The target is a putative Se/S carrier protein-like domain-containing protein from Paenibacillaceae.

Target sequence: MEDSLVMAFDSTQQALRAEMLLEYADIENDMFPTPKEITAGCALSLQFPAAELEQVRQIVREEQVEIRGIFQNNQGRYELLVQPT

Starting nanobody sequence: EVQLVESGGGLVQPGGSLRLSCAASGFLGELTYDSWVRQAPGKGLEWIGRIRLGGRAKYNPSLKSLVTISRDNSKNTLYLQMNSLRAEDTATYYCARKELRVLDPASGLFRYEDYWGQGTTVTVSS

Structure prediction before any mutation:
């Protein structure tokens, strides 16, 4: 799994909604528990290819999806690339 | 608790076809992905594809022309159709389920689980 990004959520409902939106757009994605480095709480994230970033950002913007952010995983360190919405 | 049981494996000649089944028990979560994964002797796991409940199948690009994943929701059963089998398709085939269940919609409390079957062995040999 190379060149993938993590879209983290504070809302389980928004995570499920986003997963459906990405599936509809035929964007590869995997739902998984948010890494503790990003948040200590019980939360969900979507992993998706970095190449899809601009399309994902457009979906988040157009559908008003509430996200904690989009992060890059650099060997276990998560760096914020896209601000919360 | 979800249990997964694969069946349909066995000996098949090169060029043959085989359909594997994965019978699942238990309730379904709000998000359910059913996958097929195989492991050839002495090799690592190779992802074949997945199907989202209520959605489409997605495949390993290297295998897409050789396999079809389908699901019978009324029987809670996942299928893998394999065609034009070759010796290199000899492997143990596993079904797996990723399932997210929302325990409390108001708080967003959830349960995320991975389930695996025991596997069924396919041998392609003349």
């Amino acid at each position: 799994m190379e060149d993938s990004l993590v879209m983290a959520f504070d809302s389980t409902q928004q995570a499920l909604r986003a997963e459906m939106l990405l599936e509809y757009a035929d964007i590869e994605n995997d739902m998984f528990p948010t890494p503790k480095e990003i948040t200590a709480g019980c939360a969900l994230s979507l992993q998706f290819p970095a190449a899809e970033l601009e399309q994902v950002r457009q979906i988040v913007r157009e559908e008003q999806v509430e996200i904690r952010g989009i992060f890059q995983n650099n060997q276990g360190r998560y760096e914020l690339l896209v601000q919360p919405t | 608790e979800v249990q997964l049981v694969e069946s349909g494996g066995g000996l098949v000649q090169p060029g043959g076809s085989l359909r594997l089944s994965c019978a699942a028990s238990g309730f379904l979560g709000e998000l359910t992905y059913d996958s097929w994964v195989r492991q050839a002797p002495g090799k690592g796991l190779e992802w074949i594809g997945r199907i989202r409940l209520g959605g489409r199948a997605k495949y390993n690009p290297s295998l897409k022309s050789l396999v079809t994943i389908s699901r019978d929701n009324s029987k809670n059963t996942l299928y893998l159709q394999m065609n034009s089998l070759r010796a290199e398709d000899t492997a143990t085939y596993y079904c797996a389920r990723k399932e997210l269940r929302v325990l409390d919609p108001a708080s967003g409390l959830f349960r995320y689980e991975d389930y695996w079957g025991q596997g069924t062995t396919v041998t392609v040999s003349s």

Every structure and binding outcome here is predicted by computation rather than measured.

The first design makes two swaps in the binder, Y33L in CDR1 and L100P in CDR3. Tyr33 hydrogen-bonds to the target's Glu19, and Leu100 rests against the target's Leu16 and Leu44. Note that the pair is expected to weaken the complex greatly relative to the start. No reliable pose emerges. Leucine cannot make tyrosine's hydrogen bond and proline may distort CDR3, so either could be responsible.

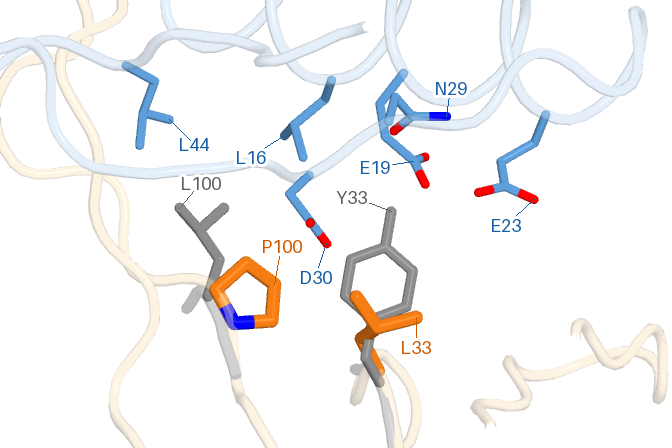
L100P and Y33L are overlaid on the earlier pose, with old side chains gray, new ones orange, and target residues, including Leu16, Glu19 and Leu44, blue. Dashes in these pictures mark polar contacts in a single prediction; the description keeps to bonds found in a majority of the models.

Returning to the start, try G54S in CDR2 with Y112W in CDR3. Gly54 has no lasting contact, while Tyr112 hydrogen-bonds to the backbone of target Met31 and lies against Phe32 and Pro33. Bearing these swaps, the binder is predicted to bind far more strongly, and both are carried forward.

Ser54 only grazes target Glu23. Trp112 gives up the hydrogen bond but covers target Met31, Phe32, Pro33 and Leu44. Its larger ring plausibly suits this hydrophobic patch, though neither swap is tested alone. Elsewhere, binder Glu30 reaches target Leu16, and binder Tyr33 moves from target Glu19 to Met31. Binder Arg50 loses its salt bridge to target Glu23.

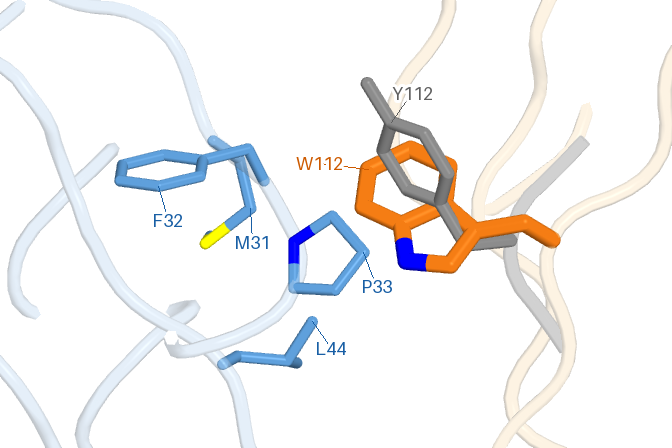
Y112W is shown with target Met31, Phe32, Pro33 and Leu44.

Next comes R56Y in CDR2, where Arg56 forms salt bridges with target Glu23, Asp26 and Glu28. This variant's predicted affinity sinks far below that of the best design so far. The binder cannot be placed with confidence, probably because a neutral ring is a poor substitute for a positive charge among these acids.

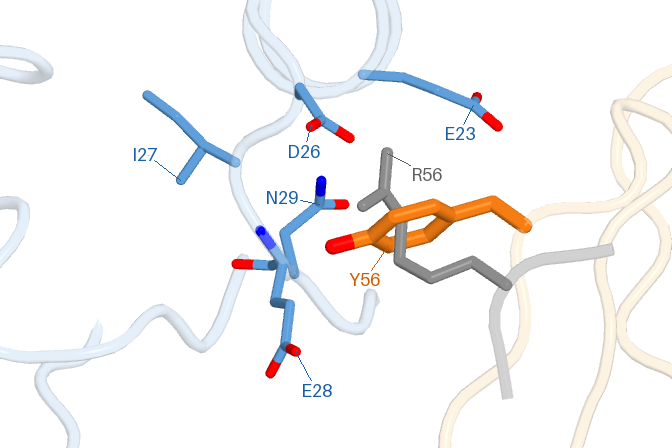
R56Y is shown with target Glu23, Asp26 and Glu28.

R52K, also in CDR2, replaces an arginine that pairs with target Glu19 and Glu23 and hydrogen-bonds to the backbone and side chain of Asn29. In the prediction, this mutant looks like an improvement, and the swap is kept. Lys52 retains the bonds to target Glu23 and Asn29, though not Glu19. The slimmer lysine may fit more easily, but the contacts do not explain the gain.

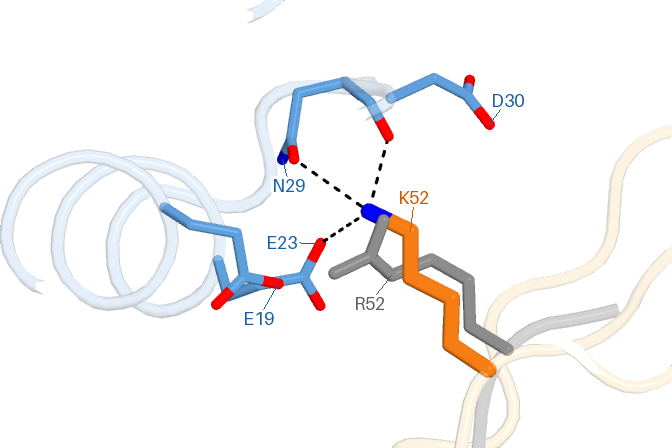
R52K is shown with target Glu19, Glu23 and Asn29.

Y33V, K58H and G108Q together alter all three CDRs. Tyr33 leans on target Met31 and hydrogen-bonds to its backbone, Lys58 pairs with target Asp30, and Gly108 makes a backbone hydrogen bond to target Thr12. The computed binding call is much weaker than for the best design so far. There is no trustworthy pose to inspect, and any of the swaps could have disrupted a useful contact.

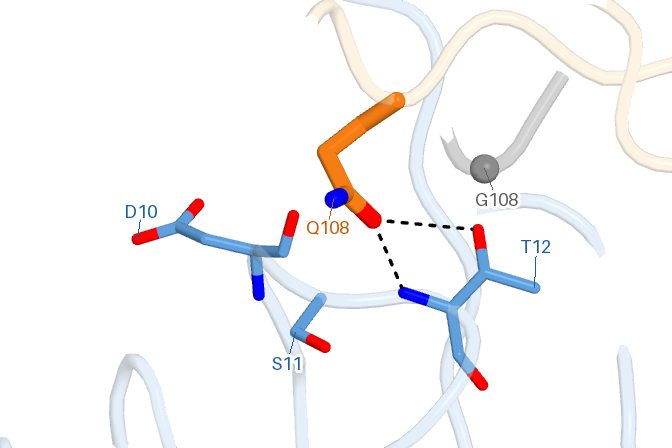
G108Q is shown with target Asp10, Ser11 and Thr12.

Another design pairs T32S in CDR1 with K52S. Thr32 makes no consistent contact, whereas Lys52 holds target Glu23 and Asn29. These swaps are expected to weaken the complex severely. The binder finds no clear placement. Losing the lysine's charge and reach is the likelier cause, although T32S may contribute.

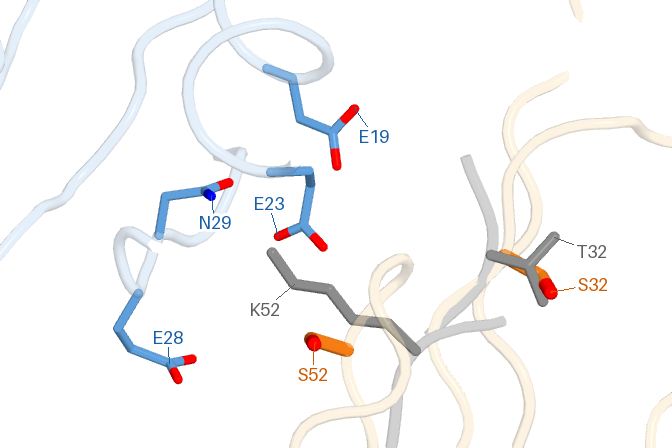
K52S and T32S are overlaid on the earlier pose, with target Glu19, Glu23 and Asn29.

Now take Y33L alone, replacing the tyrosine that touches target Met31 and bonds to its backbone. With this swap, the binder is predicted to bind less strongly. Leu33 makes no lasting contact, although binder Leu100 picks up target Leu16. Leucine apparently lacks both the reach and the hydroxyl that let tyrosine engage this strand.

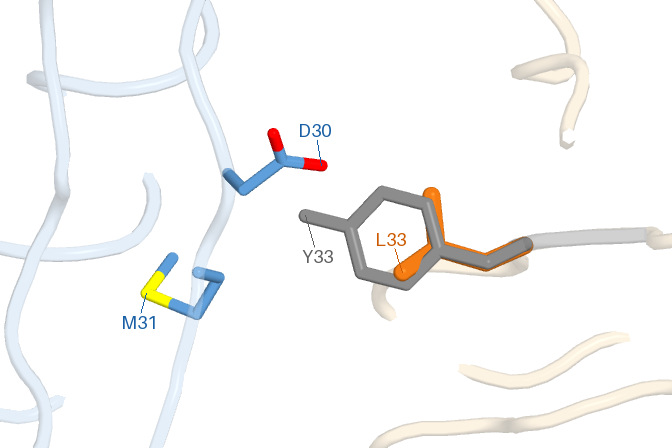
Y33L is shown with target Asp30 and Met31.

Y33R with G108D changes the same tyrosine, along with the glycine whose backbone bonds to target Thr12. The variant's modelled affinity falls far below that of the best design so far. Yet Arg33 keeps the bond to the target's Met31 backbone and adds a salt bridge to Asp30, while Asp108 touches and hydrogen-bonds to target Thr12. Binder Val102 and Pro105 reach target Leu16 and Gln13, respectively, as binder Glu30 leaves Leu16. These contacts do not account for the drop, though stripping water from the new charges might be costly.

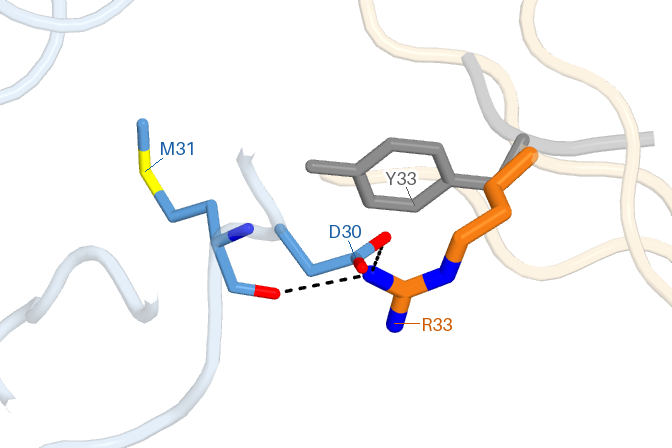
Y33R is shown with target Asp30 and Met31.

Consider R50F in CDR2 with L100V. Arg50 forms salt bridges with target Glu28 and Asp30 and bonds to the Asn29 backbone, while Leu100 touches target Leu44. As modelled, this mutant looks like a step backward. Phe50 merely brushes target Asp30, and Val100 hardly reaches target Leu44. Binder Lys58 gains a salt bridge to target Glu28, but such adjustments seem not to repay the lost charge and packing.

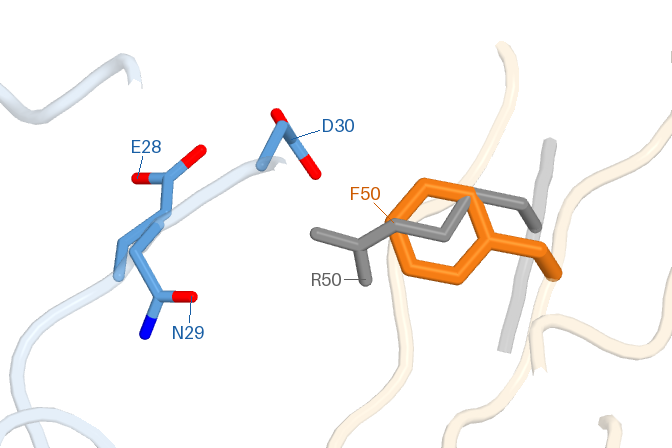
R50F is shown with target Glu28, Asn29 and Asp30.

K52S and W112G replace the lysine bonded to target Glu23 and Asn29 and the tryptophan covering target Met31, Phe32, Pro33 and Leu44. The prediction calls binding greatly weakened relative to the best design so far. No dependable pose results, plausibly because a charged anchor and a hydrophobic one vanish together.

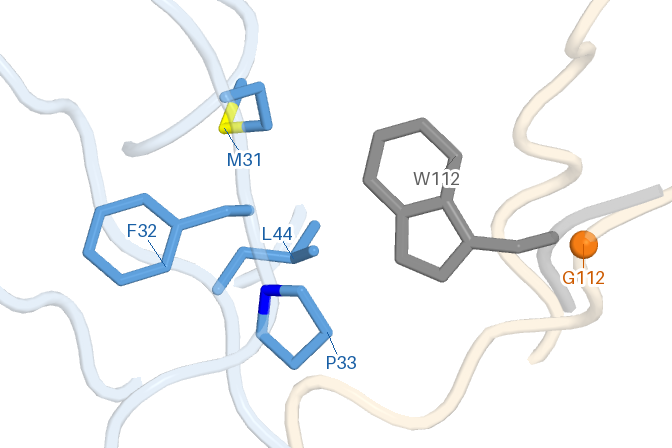
W112G is overlaid on the earlier pose, with target Met31, Phe32, Pro33 and Leu44.

E30H changes a CDR1 glutamate that rests on target Leu16. Note that this swap is expected to leave the complex about as stable as before, and it is not kept. His30 rests on the same leucine, suggesting that this contact does not depend on a negative charge.

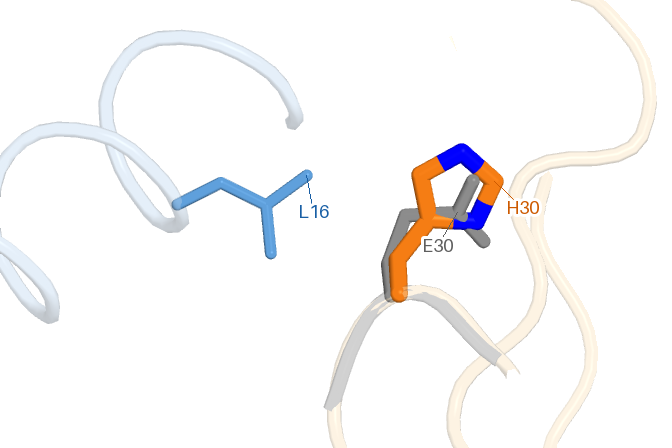
E30H is shown with target Leu16.

R50F, R56N and K58E all fall in CDR2. Arg50 pairs with target Glu28 and Asp30, Arg56 with target Glu23 and Asp26, and Lys58 with target Asp30. Bearing all three swaps, the binder is predicted to bind far less strongly. Its position becomes uncertain. Removing two positive charges and reversing another probably spoils the match to this acidic surface.

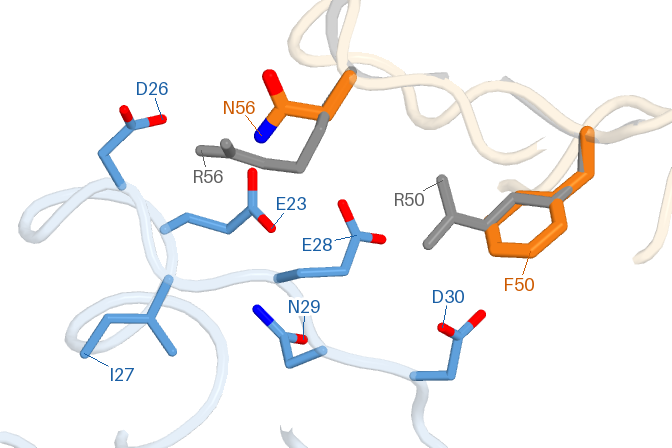
R50F and R56N are overlaid on the earlier pose, with target Glu23, Asp26, Glu28 and Asp30.

K52N with W112P revisits the lysine at target Glu23 and Asn29 and the tryptophan on the target's hydrophobic patch. This variant's computed affinity drops far beneath that of the best design so far. No convincing pose appears. Asparagine cannot form a salt bridge, and proline offers less surface and may bend CDR3, so both could matter.

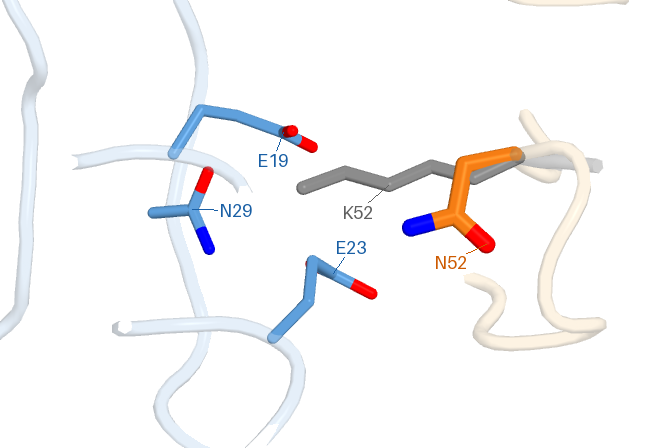
K52N is overlaid on the earlier pose, with target Glu19, Glu23 and Asn29.

K52L changes only that lysine, the partner of target Glu23 and Asn29. In the prediction, the mutant looks like a long step backward. The binder again has no reliable placement. Because leucine offers similar bulk without the amino group, this single swap suggests that charge and hydrogen bonding are what count here.

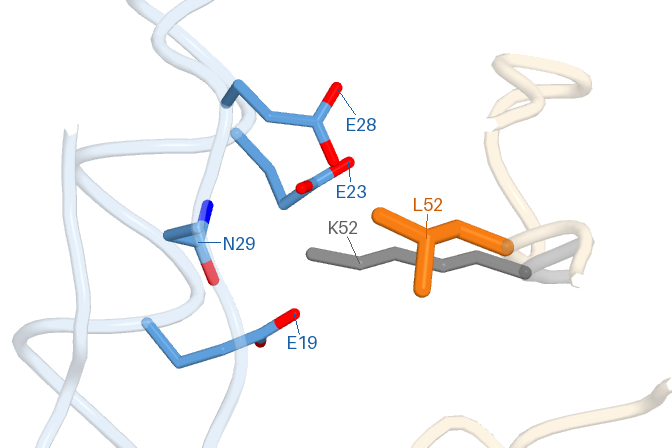
K52L is overlaid on the earlier pose, with target Glu19, Glu23 and Asn29.

K98R, L100F and W112I all lie in CDR3. Lys98 has no regular target partner, Leu100 touches target Leu44, and Trp112 spans target Met31, Phe32, Pro33 and Leu44. The computed binding call is an improvement on the best design so far, and all three swaps are carried forward.

Arg98 still lacks a steady contact. Phe100 now covers target Met31, Phe32 and Leu44, leaving only Pro33 to binder Ile112. Binder Tyr33 also gains packing against target Asp30, while binder Leu31 loses target Leu16. The aromatic ring at position 100 seems to take over much of the tryptophan's job, but no swap can be credited separately.

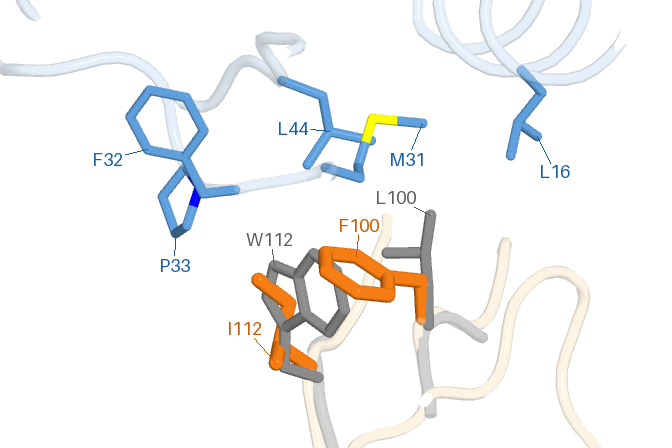
W112I and L100F are shown with target Met31, Phe32, Pro33 and Leu44.

From there, try K52I with I112L. Lys52 now bonds to target Glu19 as well as Glu23 and Asn29, and Ile112 sits on target Pro33. The pair is expected to weaken the complex sharply. The binder adopts a different pose, with Ile52 on target Tyr24 and Leu112 on target Gln13. Given the K52L result, the missing lysine is the likelier cause.

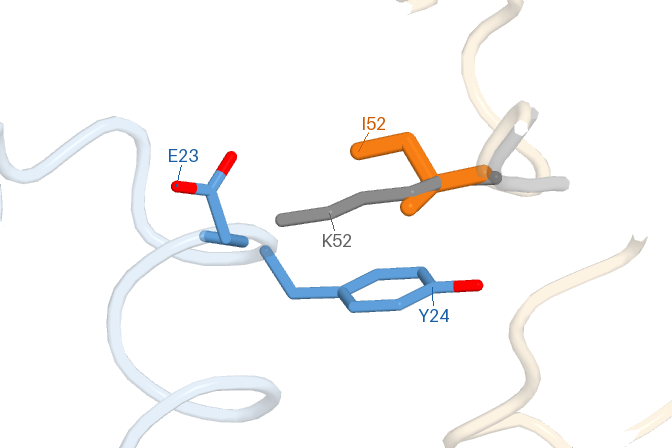
K52I is shown with target Glu23 and Tyr24, with the old binder overlaid on the new pose.

R56K replaces an arginine that lies against target Glu23 and Asp26, forms salt bridges with both, and bonds to the Glu23 backbone. Bearing this swap, the binder is predicted to bind about as strongly as before, so arginine stays. Lys56 loses the packing but keeps the salt bridges and hydrogen bond, suggesting that a positive tip matters more than its exact shape.

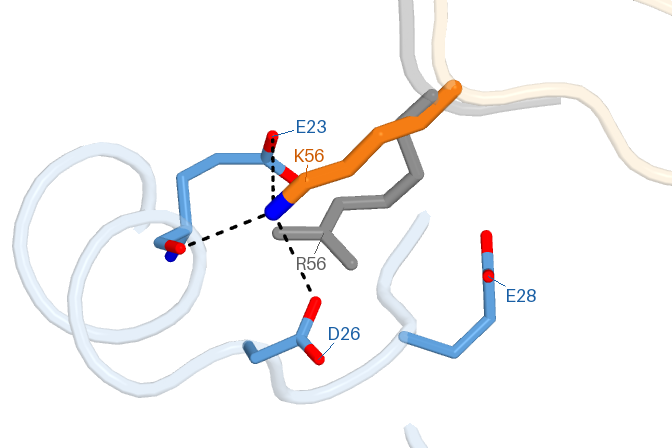
R56K is shown with target Glu23, Asp26 and Glu28.

The best design overall carries R52K, G54S, K98R, L100F and Y112I relative to the start. It is predicted to bind far more strongly than the start, through a confidently modelled interface.

Final sequence: EVQLVESGGGLVQPGGSLRLSCAASGFLGELTYDSWVRQAPGKGLEWIGRIKLSGRAKYNPSLKSLVTISRDNSKNTLYLQMNSLRAEDTATYYCARREFRVLDPASGLFRIEDYWGQGTTVTVSS

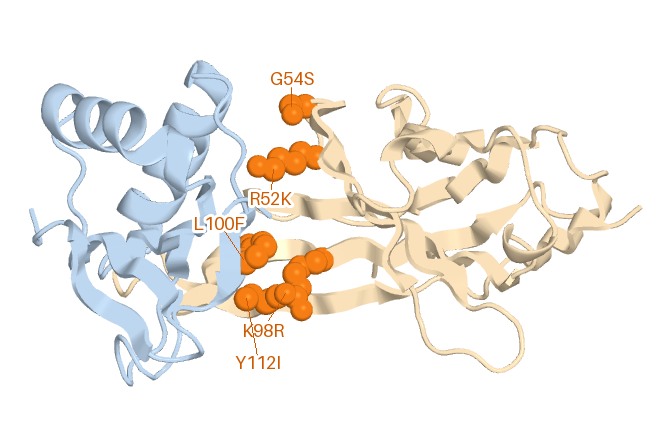
The whole final complex shows the target in pale blue and the binder in pale orange, with side chains that differ from the start as orange spheres.

Against this target, the predictions favor a positively charged CDR2. Binder Arg50, Lys52, Arg56 and Lys58 meet an acidic stretch running from target Glu19 and Glu23 on a helix, through Asp26 and Glu28 in a loop, to Asp30 on a strand. Lysine is preferred to arginine at binder position 52, while either serves at 56.

They also favor a hydrophobic CDR3 over target Met31, Phe32, Pro33 and Leu44. The best combination tried has aromatic Phe100 with the smaller Ile112, alongside binder Phe110 on target Cys42, Ala43 and Leu44. Binder Gly108 supplies a backbone bond to target Thr12, though its role is never tested alone. In CDR1, Leu31 and Tyr33 engage target Met31, with tyrosine preferred at 33, while position 30 accepts glutamate or histidine.

The predictions argue most directly against neutral residues at binder positions 52 and 56 and leucine at 33. Combined swaps also caution against removing the positive charges at 50 and 58, replacing Gly108, shrinking 100 to valine or 112 to glycine, and putting proline at 100 or 112.